# Fitting a helical minibinder to UPF0102 protein FP828_01790

A surface that mixes oily side chains with charged ones poses a double problem. A binder has to shield the hydrophobic groups from water while leaving each charge either solvated or paired. This site on the bacterial UPF0102 protein FP828_01790 spreads that mixture across helix, strand and loop.

Target sequence: MVSEKRISGNLAEDKACSFLEEQGFKIICRNFAVRLGEIDIIAADGEELCFIEVKSSKGGFLPPELKVNKIKQRKIIKTASIYMGKEGKSFNSFRFDVIAFDRGEIRYYRDAFTADI

Starting 65-residue minibinder: DEIRRRLATMARLLQESPSEEIWNAALRVWAEAIDRVSDDPELKRLVSEITRLLKKHLRAFRRSQ

This is the structural model for those sequences.
């Protein structure tokens, strides 16, 4: 049932979760989905709630300038608002991060985008 | 103009009389405004202010009720 794309994406998300746990994050939820969109990882960095998008390239190439496009950013932000309206009020703040895989190397971009951009 | 007025109202209420009800209402208006923020400098400023206020008050309501 699971496509090759899903299997590959799950591996990247698994690696991202392991990386975050090594950094001291607590994984709250994976693949939080609503009709509007989906958030790959929701995690706690201490008292900060992190909504994290995982990006990977099949060729292993992901330029440092590559960013989540505006349409995807808006979907993530709107999905996060649904999450926060239902849960997640245990935190001091929230932010939107990106984890990108570049030729097997993990790159973590804290505060990669905000609602006003 | 309606979305700008709603954002401005939410910012004022969050500053003056924060409550879980106000915070949830502000969150909804914030989410509605996201698609328009890049087209309007004043809307961008208001969305930025609401983002700050949503973050500021997140902890205040984490376990209340």
């Amino acid at each position: 049932m699971v496509s090759e794309k899903r299997i590959s994406g799950n591996l990247a998300e698994d690696k991202a979760c392991s990386f975050l746990e090594e950094q001291g994050f607590k994984i709250i939820c994976r693949n939080f989905a609503v009709r509007l969109g989906e958030i790959d990882i929701i995690a706690a960095d201490g008292e900060e709630l992190c909504f994290i998008e995982v990006k990977s390239s099949k060729g292993g190439f992901l330029p440092p300038e590559l960013k989540v496009n505006k349409i995807k950013q808006r979907k993530i932000i709107k999905t996060a608002s649904i999450y926060m309206g239902k849960e997640g009020k245990s935190f001091n703040s929230f932010r939107f991060d990106v984890i990108a895989f570049d030729r097997g190397e993990i790159r973590y971009y804290r505060d990669a985008f905000t609602a006003d951009i | 103009d309606e979305i700008r007025r709603r954002l401005a109202t939410m910012a004022r209420l969050l500053q003056e009389s924060p409550s879980e009800e106000i915070w949830n209402a502000a969150l909804r208006v914030w989410a509605e405004a996201i698609d328009r923020v890049s087209d309007d400098p004043e809307l961008k400023r208001l969305v930025s202010e609401i983002t700050r206020l949503l973050k500021k008050h997140l902890r205040a309501f984490r376990r209340s009720q």

Every complex described here was modelled, so structures and binding outcomes alike are predictions rather than measurements. In each round a script mutated the best design so far, and only improvements were carried forward.

## Helices 2 and 3 of the binder

Round 1 made A31L in helix 2, where the alanine only grazed the target's Lys78 and Ser81. The mutant was predicted to underperform the starting design by a wide margin. It could not be placed reliably on the target, perhaps because leucine needed more room than the facing helices allowed.

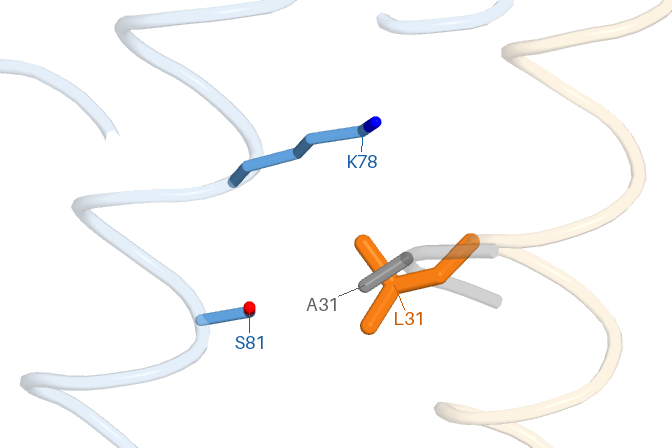
A31L beside target Lys78 and Ser81, with the old side chain gray, the new one orange and target residues blue. Here and below, any dashes link polar atoms that lie close in one sampled model; the text counts only contacts that most of the models share.

Round 2 combined W30I and L58H. The tryptophan had lain against target Ile77, Ser81, Met84, Phe94 and Ala115, and the leucine against Phe91 and Ser93. This binder was expected to stick far worse than the start. No dependable pose emerged, and either losing the broad ring or adding polarity beside a phenylalanine could have been responsible.

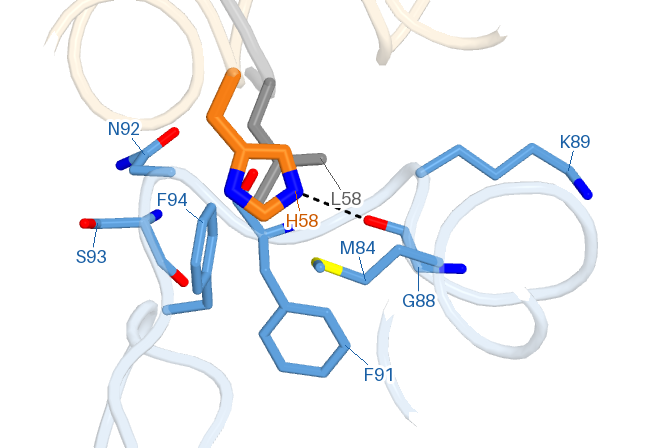
L58H near target Met84, Phe91, Ser93 and Phe94.

Round 3 tried I34V, shortening a side chain that touched target Arg74, Ile77 and Ala115. Predicted engagement was enhanced, and the mutation was kept. Valine retained those partners, reached target Lys78 and added a backbone hydrogen bond to Arg74. Binder Trp30 also gained target Phe96, and binder Leu58 gained target Phe94, suggesting that the smaller residue let the binder settle closer.

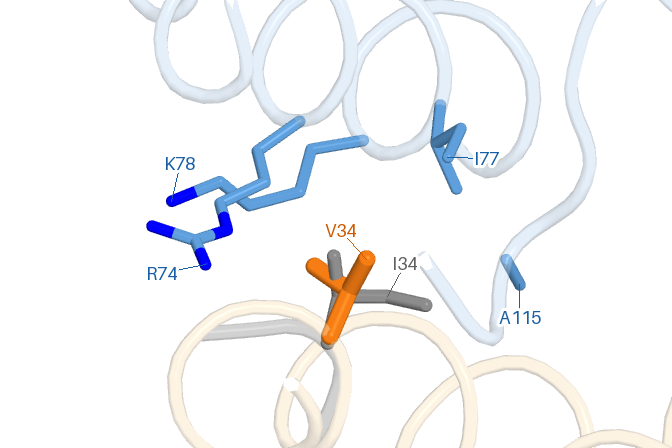
I34V among target Arg74, Ile77, Lys78 and Ala115.

Round 4 introduced L54F in helix 3, where leucine rested on target Phe94. Computed affinity fell steeply from that of the best design so far. The complex had no well-defined arrangement, possibly because a rigid ring could not fit where leucine had.

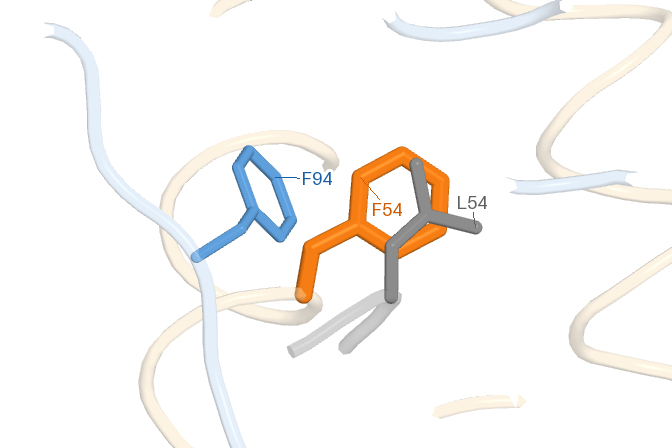
L54F next to target Phe94.

Round 5 paired D35N with L58I. The aspartate had formed a salt bridge with target Lys78, while the leucine touched Phe91, Ser93 and Phe94. Recognition of the target was predicted to deteriorate sharply. With no trustworthy pose, both the lost charge and isoleucine's branch near the backbone remained suspects.

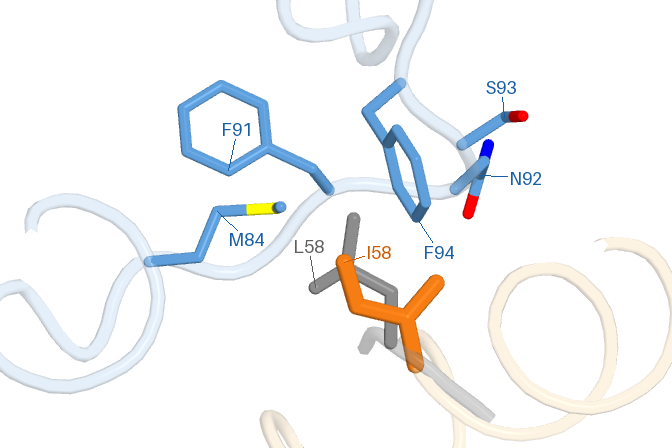
L58I facing target Phe91, Ser93 and Phe94.

Round 6 brought L27Y and V37M. The leucine had contacted target Ser81 and Met84, and the valine target Asp116. In the prediction, this variant badly underperformed the best design so far. Its position was uncertain, and either enlarged side chain may have crowded the interface.

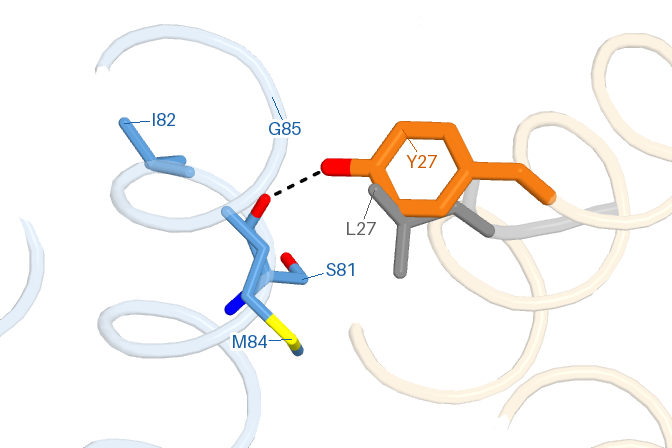
L27Y beside target Ser81, Ile82, Met84 and Gly85.

## Around the target's Phe94 strand

Round 7 tested T51W, replacing a threonine that just brushed target Phe94 and Ala115. The binder bearing it was predicted to stick much less well. It found no convincing placement, so threonine's light contact probably did not signal a cavity big enough for tryptophan.

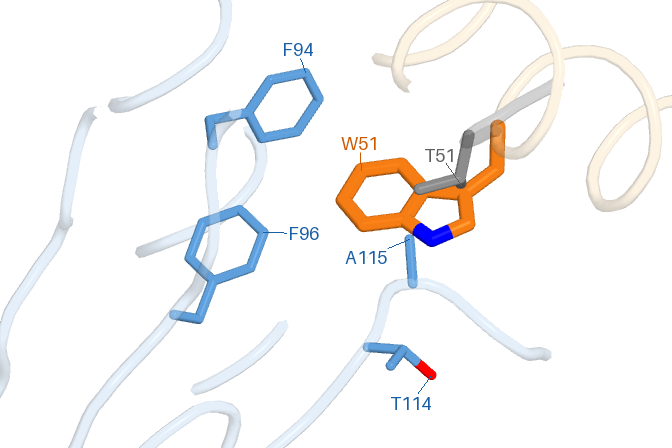
T51W near target Phe94, Phe96, Thr114 and Ala115.

Round 8 made L54M and R62I. The leucine had leaned on target Phe94, and the arginine had hydrogen-bonded to the backbone of target Glu87. Modelled engagement was severely impaired. Methionine still met Phe94 and isoleucine touched target Lys89, but the hydrogen bond was gone, as was the salt bridge from binder Arg59 to target Glu47. The cost could not be assigned to either mutation alone.

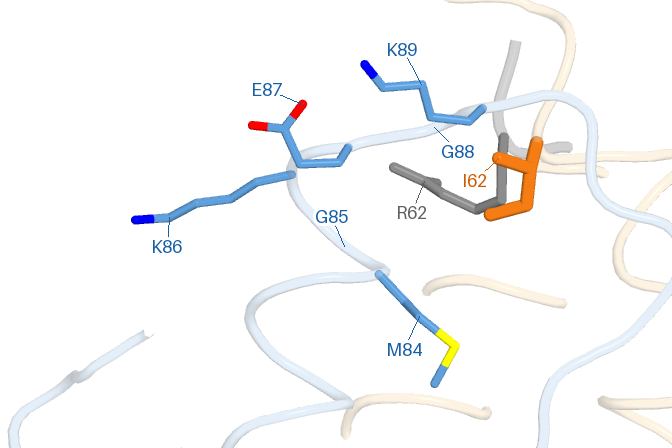
R62I alongside the target stretch from Met84 to Lys89.

Round 9 tried K55V, at a lysine that lay against target Phe94 and hydrogen-bonded to its backbone. Predicted affinity dropped a long way. No reliable complex resulted, plausibly because valine has neither lysine's reach nor its side-chain hydrogen-bond donor, and suits a helix less well.

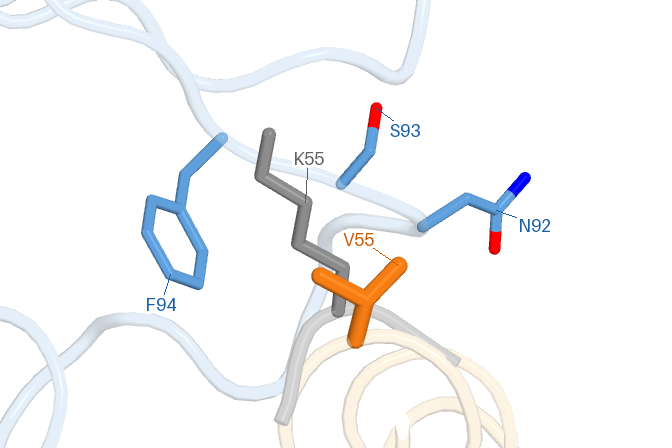
K55V opposite target Asn92, Ser93 and Phe94.

Round 10 made L58M, where leucine touched target Phe91, Ser93 and Phe94. Recognition was predicted to improve, and this mutation joined I34V in the best design so far. Methionine kept those contacts and added target Met84. Its longer, flexible chain apparently bridged the target's strand and helix while staying hydrophobic.

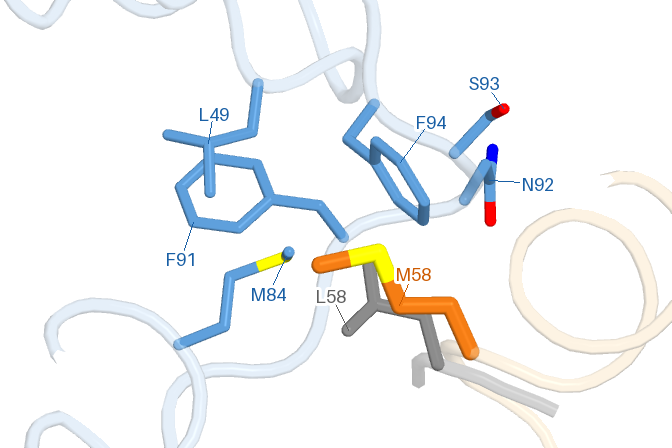
L58M among target Leu49, Met84, Phe91, Ser93 and Phe94.

## The target's helix and flanking loops

Round 11 introduced V37G, at a valine now only skimming target Ala115 and Ile117. The mutant was predicted to underperform the best design so far. Glycine made faint contact with target Arg74 and Ile117. Binder Val34, Lys44 and Val47 picked up Ile117, but Trp30 lost target Met84 and Phe96, and Val34 lost target Lys78. Glycine may have loosened the end of helix 2 and shifted its seating.

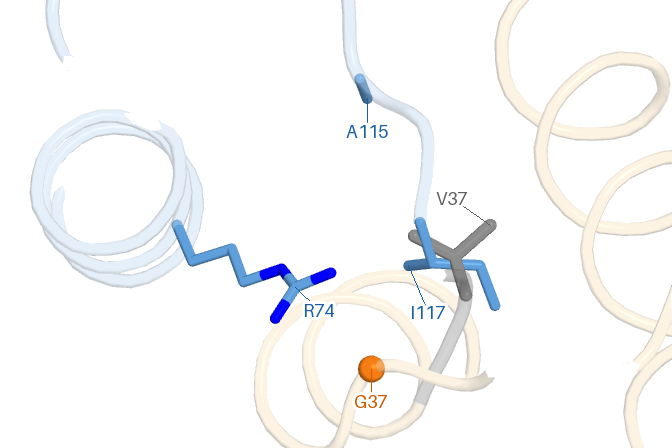
V37G near target Arg74, Ala115 and Ile117.

Round 12 combined M58Q and R59M. The methionine had spanned target Met84, Phe91, Ser93 and Phe94. The arginine had a salt bridge to target Glu47, a hydrogen bond to Asn92 and a backbone-to-backbone bond with Phe91. This binder was expected to stick far more weakly. Its pose was unresolved; glutamine's polarity, the loss of arginine's bonds or both could explain that.

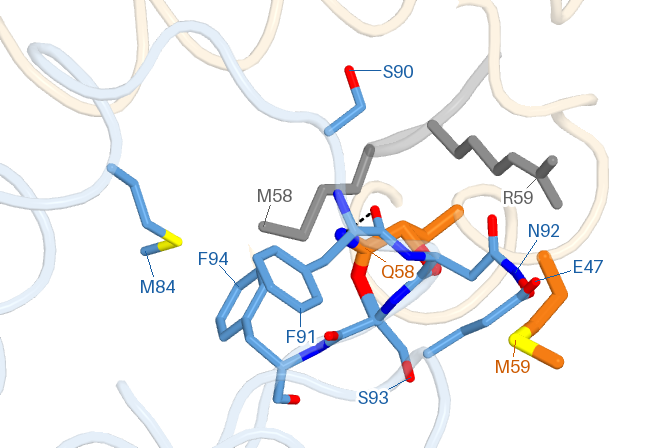
M58Q and R59M with target Glu47, Met84, Phe91, Asn92 and Phe94.

Round 13 paired W30I with V34L. The tryptophan had covered target Ile77, Ser81, Met84, Phe94, Phe96 and Ala115, while the valine met Arg74, Ile77, Lys78 and Ala115. Predicted engagement was greatly impaired, with no credible placement. Both W30I variants had now fared poorly, which hinted that the ring mattered, although neither isolated it.

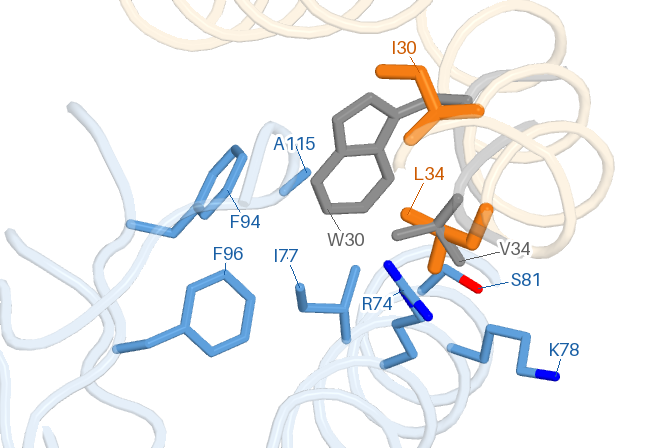
V34L and W30I laid onto the earlier design's pose, near target Arg74, Ile77, Phe94 and Phe96.

Round 14 tried R62H, where the arginine by now only grazed target Ser90. Computed affinity was roughly preserved, and the mutation was not kept. Histidine rested on target Lys89, while binder Ser48 lost its packing against target Asp116 and binder Arg59 its backbone bond to target Phe91. The gain and losses may have cancelled.

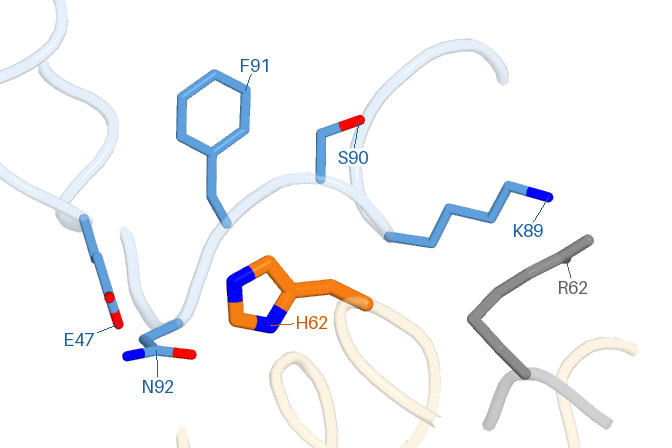
R62H, with the old binder laid onto the new pose, near target Lys89, Ser90 and Phe91.

Round 15 made R59A, removing the arginine that bonded with target Glu47, Phe91 and Asn92. Recognition was predicted to continue about unaltered, so arginine stayed. Alanine kept only the packing against Asn92. The lost bonds may have been worth little, as often happens when water can satisfy the same groups.

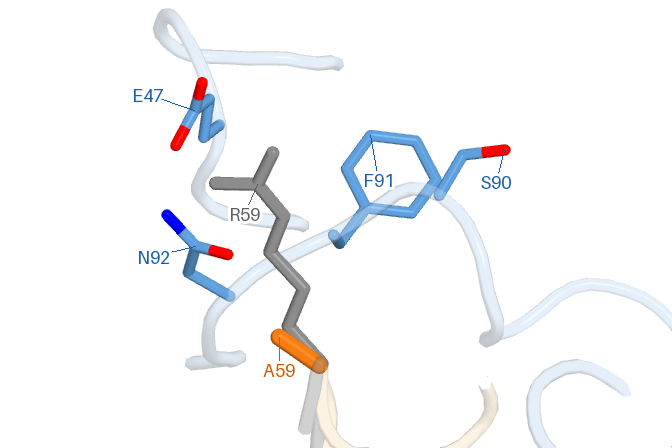
R59A beside target Glu47, Ser90, Phe91 and Asn92.

Round 16 tested D35N alone, at the aspartate paired with target Lys78. In the model, it underperformed the best design so far. Asparagine merely brushed target Arg74 and Lys78. Binder Met58 gained target Gly88 and Asn92, while binder Arg59 lost its hydrogen bond to Asn92. Since asparagine is about aspartate's size, the missing charge was the likely cause.

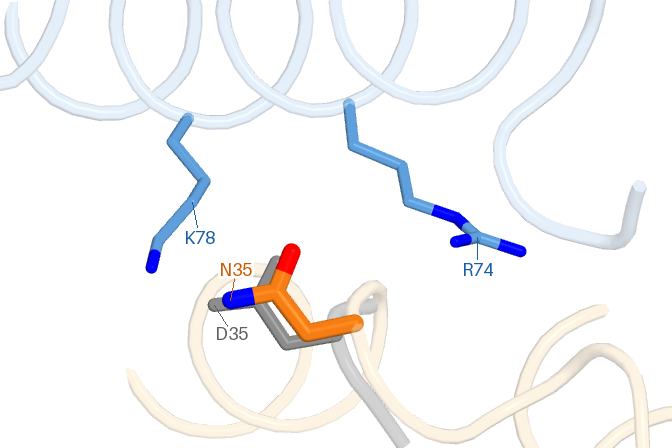
D35N facing target Arg74 and Lys78.

Round 17 combined I22V with R59A. The isoleucine had no consistent target contact, and the arginine engaged target Glu47, Phe91 and Asn92. This binder was predicted to stick about as well as the best design so far, and was set aside. Valine likewise found no steady partner and alanine touched only Asn92, again suggesting that this arginine was dispensable.

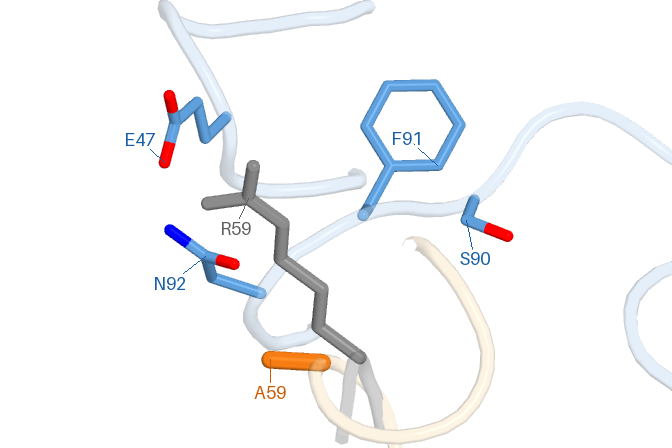
R59A near target Glu47 and the loop from Ser90 to Asn92.

Round 18 made M58N, where methionine contacted target Met84, Phe91, Ser93 and Phe94. Engagement was predicted to be heavily impaired. Asparagine hydrogen-bonded to the backbone of Phe91 but gave up the packing, apparently a poor trade on such an oily patch.

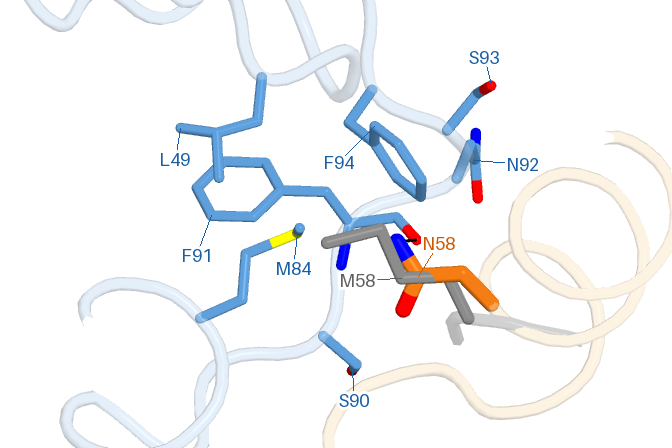
M58N among target Leu49, Met84, Phe91 and Phe94.

## The target's Ala115 and Asp116

Round 19 introduced V47M and S48R. The valine had touched target Ala115 and Asp116, and the serine had lain against Asp116 and hydrogen-bonded to it. Predicted affinity climbed, and both mutations were kept. Methionine held the same partners, while arginine kept the packing and formed a salt bridge with Asp116. Charge pairing is an appealing explanation, but neither mutation was tested alone.

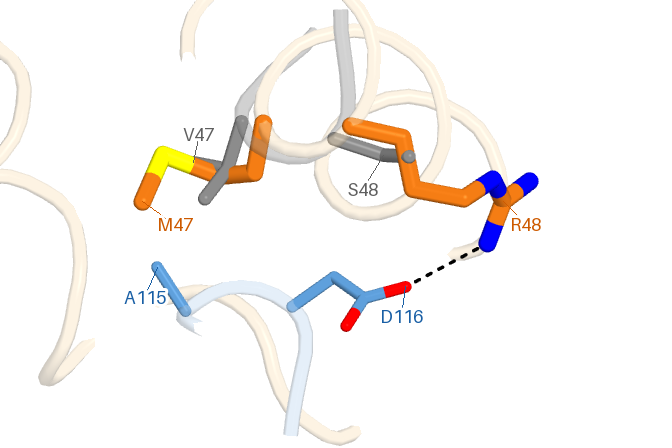
V47M and S48R against target Ala115 and Asp116.

## The whole interface

The overall best design carried I34V, V47M, S48R and L58M. It was predicted to bind far better than the start, with a confidently modelled interface.

Final sequence: DEIRRRLATMARLLQESPSEEIWNAALRVWAEAVDRVSDDPELKRLMREITRLLKKHMRAFRRSQ

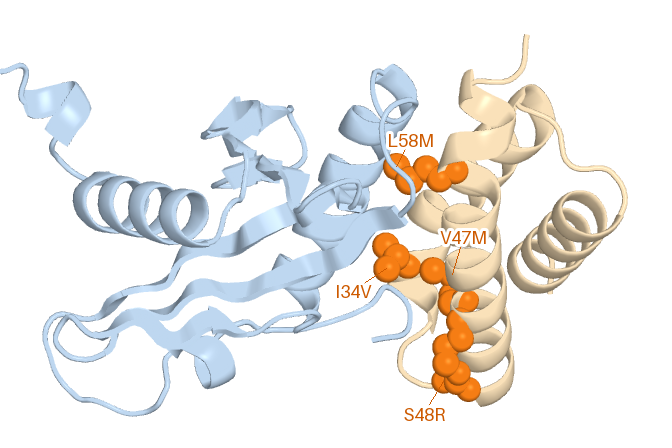
The final complex, with the target pale blue, the binder pale orange and side chains that differ from the start as orange spheres.

The predictions favor a closely fitted hydrophobic center. On the binder, that means a broad aromatic residue like Trp30 between the target's helix and strand, a compact Val34 against target Ile77, and a flexible, nonpolar Met58 reaching from target Phe94 to Met84. Binder Leu27 and Leu54 complete the packing, and Lys55 supplies a long hydrogen-bond donor for the backbone of target Phe94.

Around that center, they favor a negative charge at binder position 35 for target Lys78, and the binder's Met47 and Arg48 together beside target Asp116. Binder positions 59 and 62 appear more forgiving, accepting alanine and histidine respectively.

The predictions argue against much bulkier side chains at binder positions 31 and 51, phenylalanine at 54, valine at 55, glycine at 37 and polar residues at 58.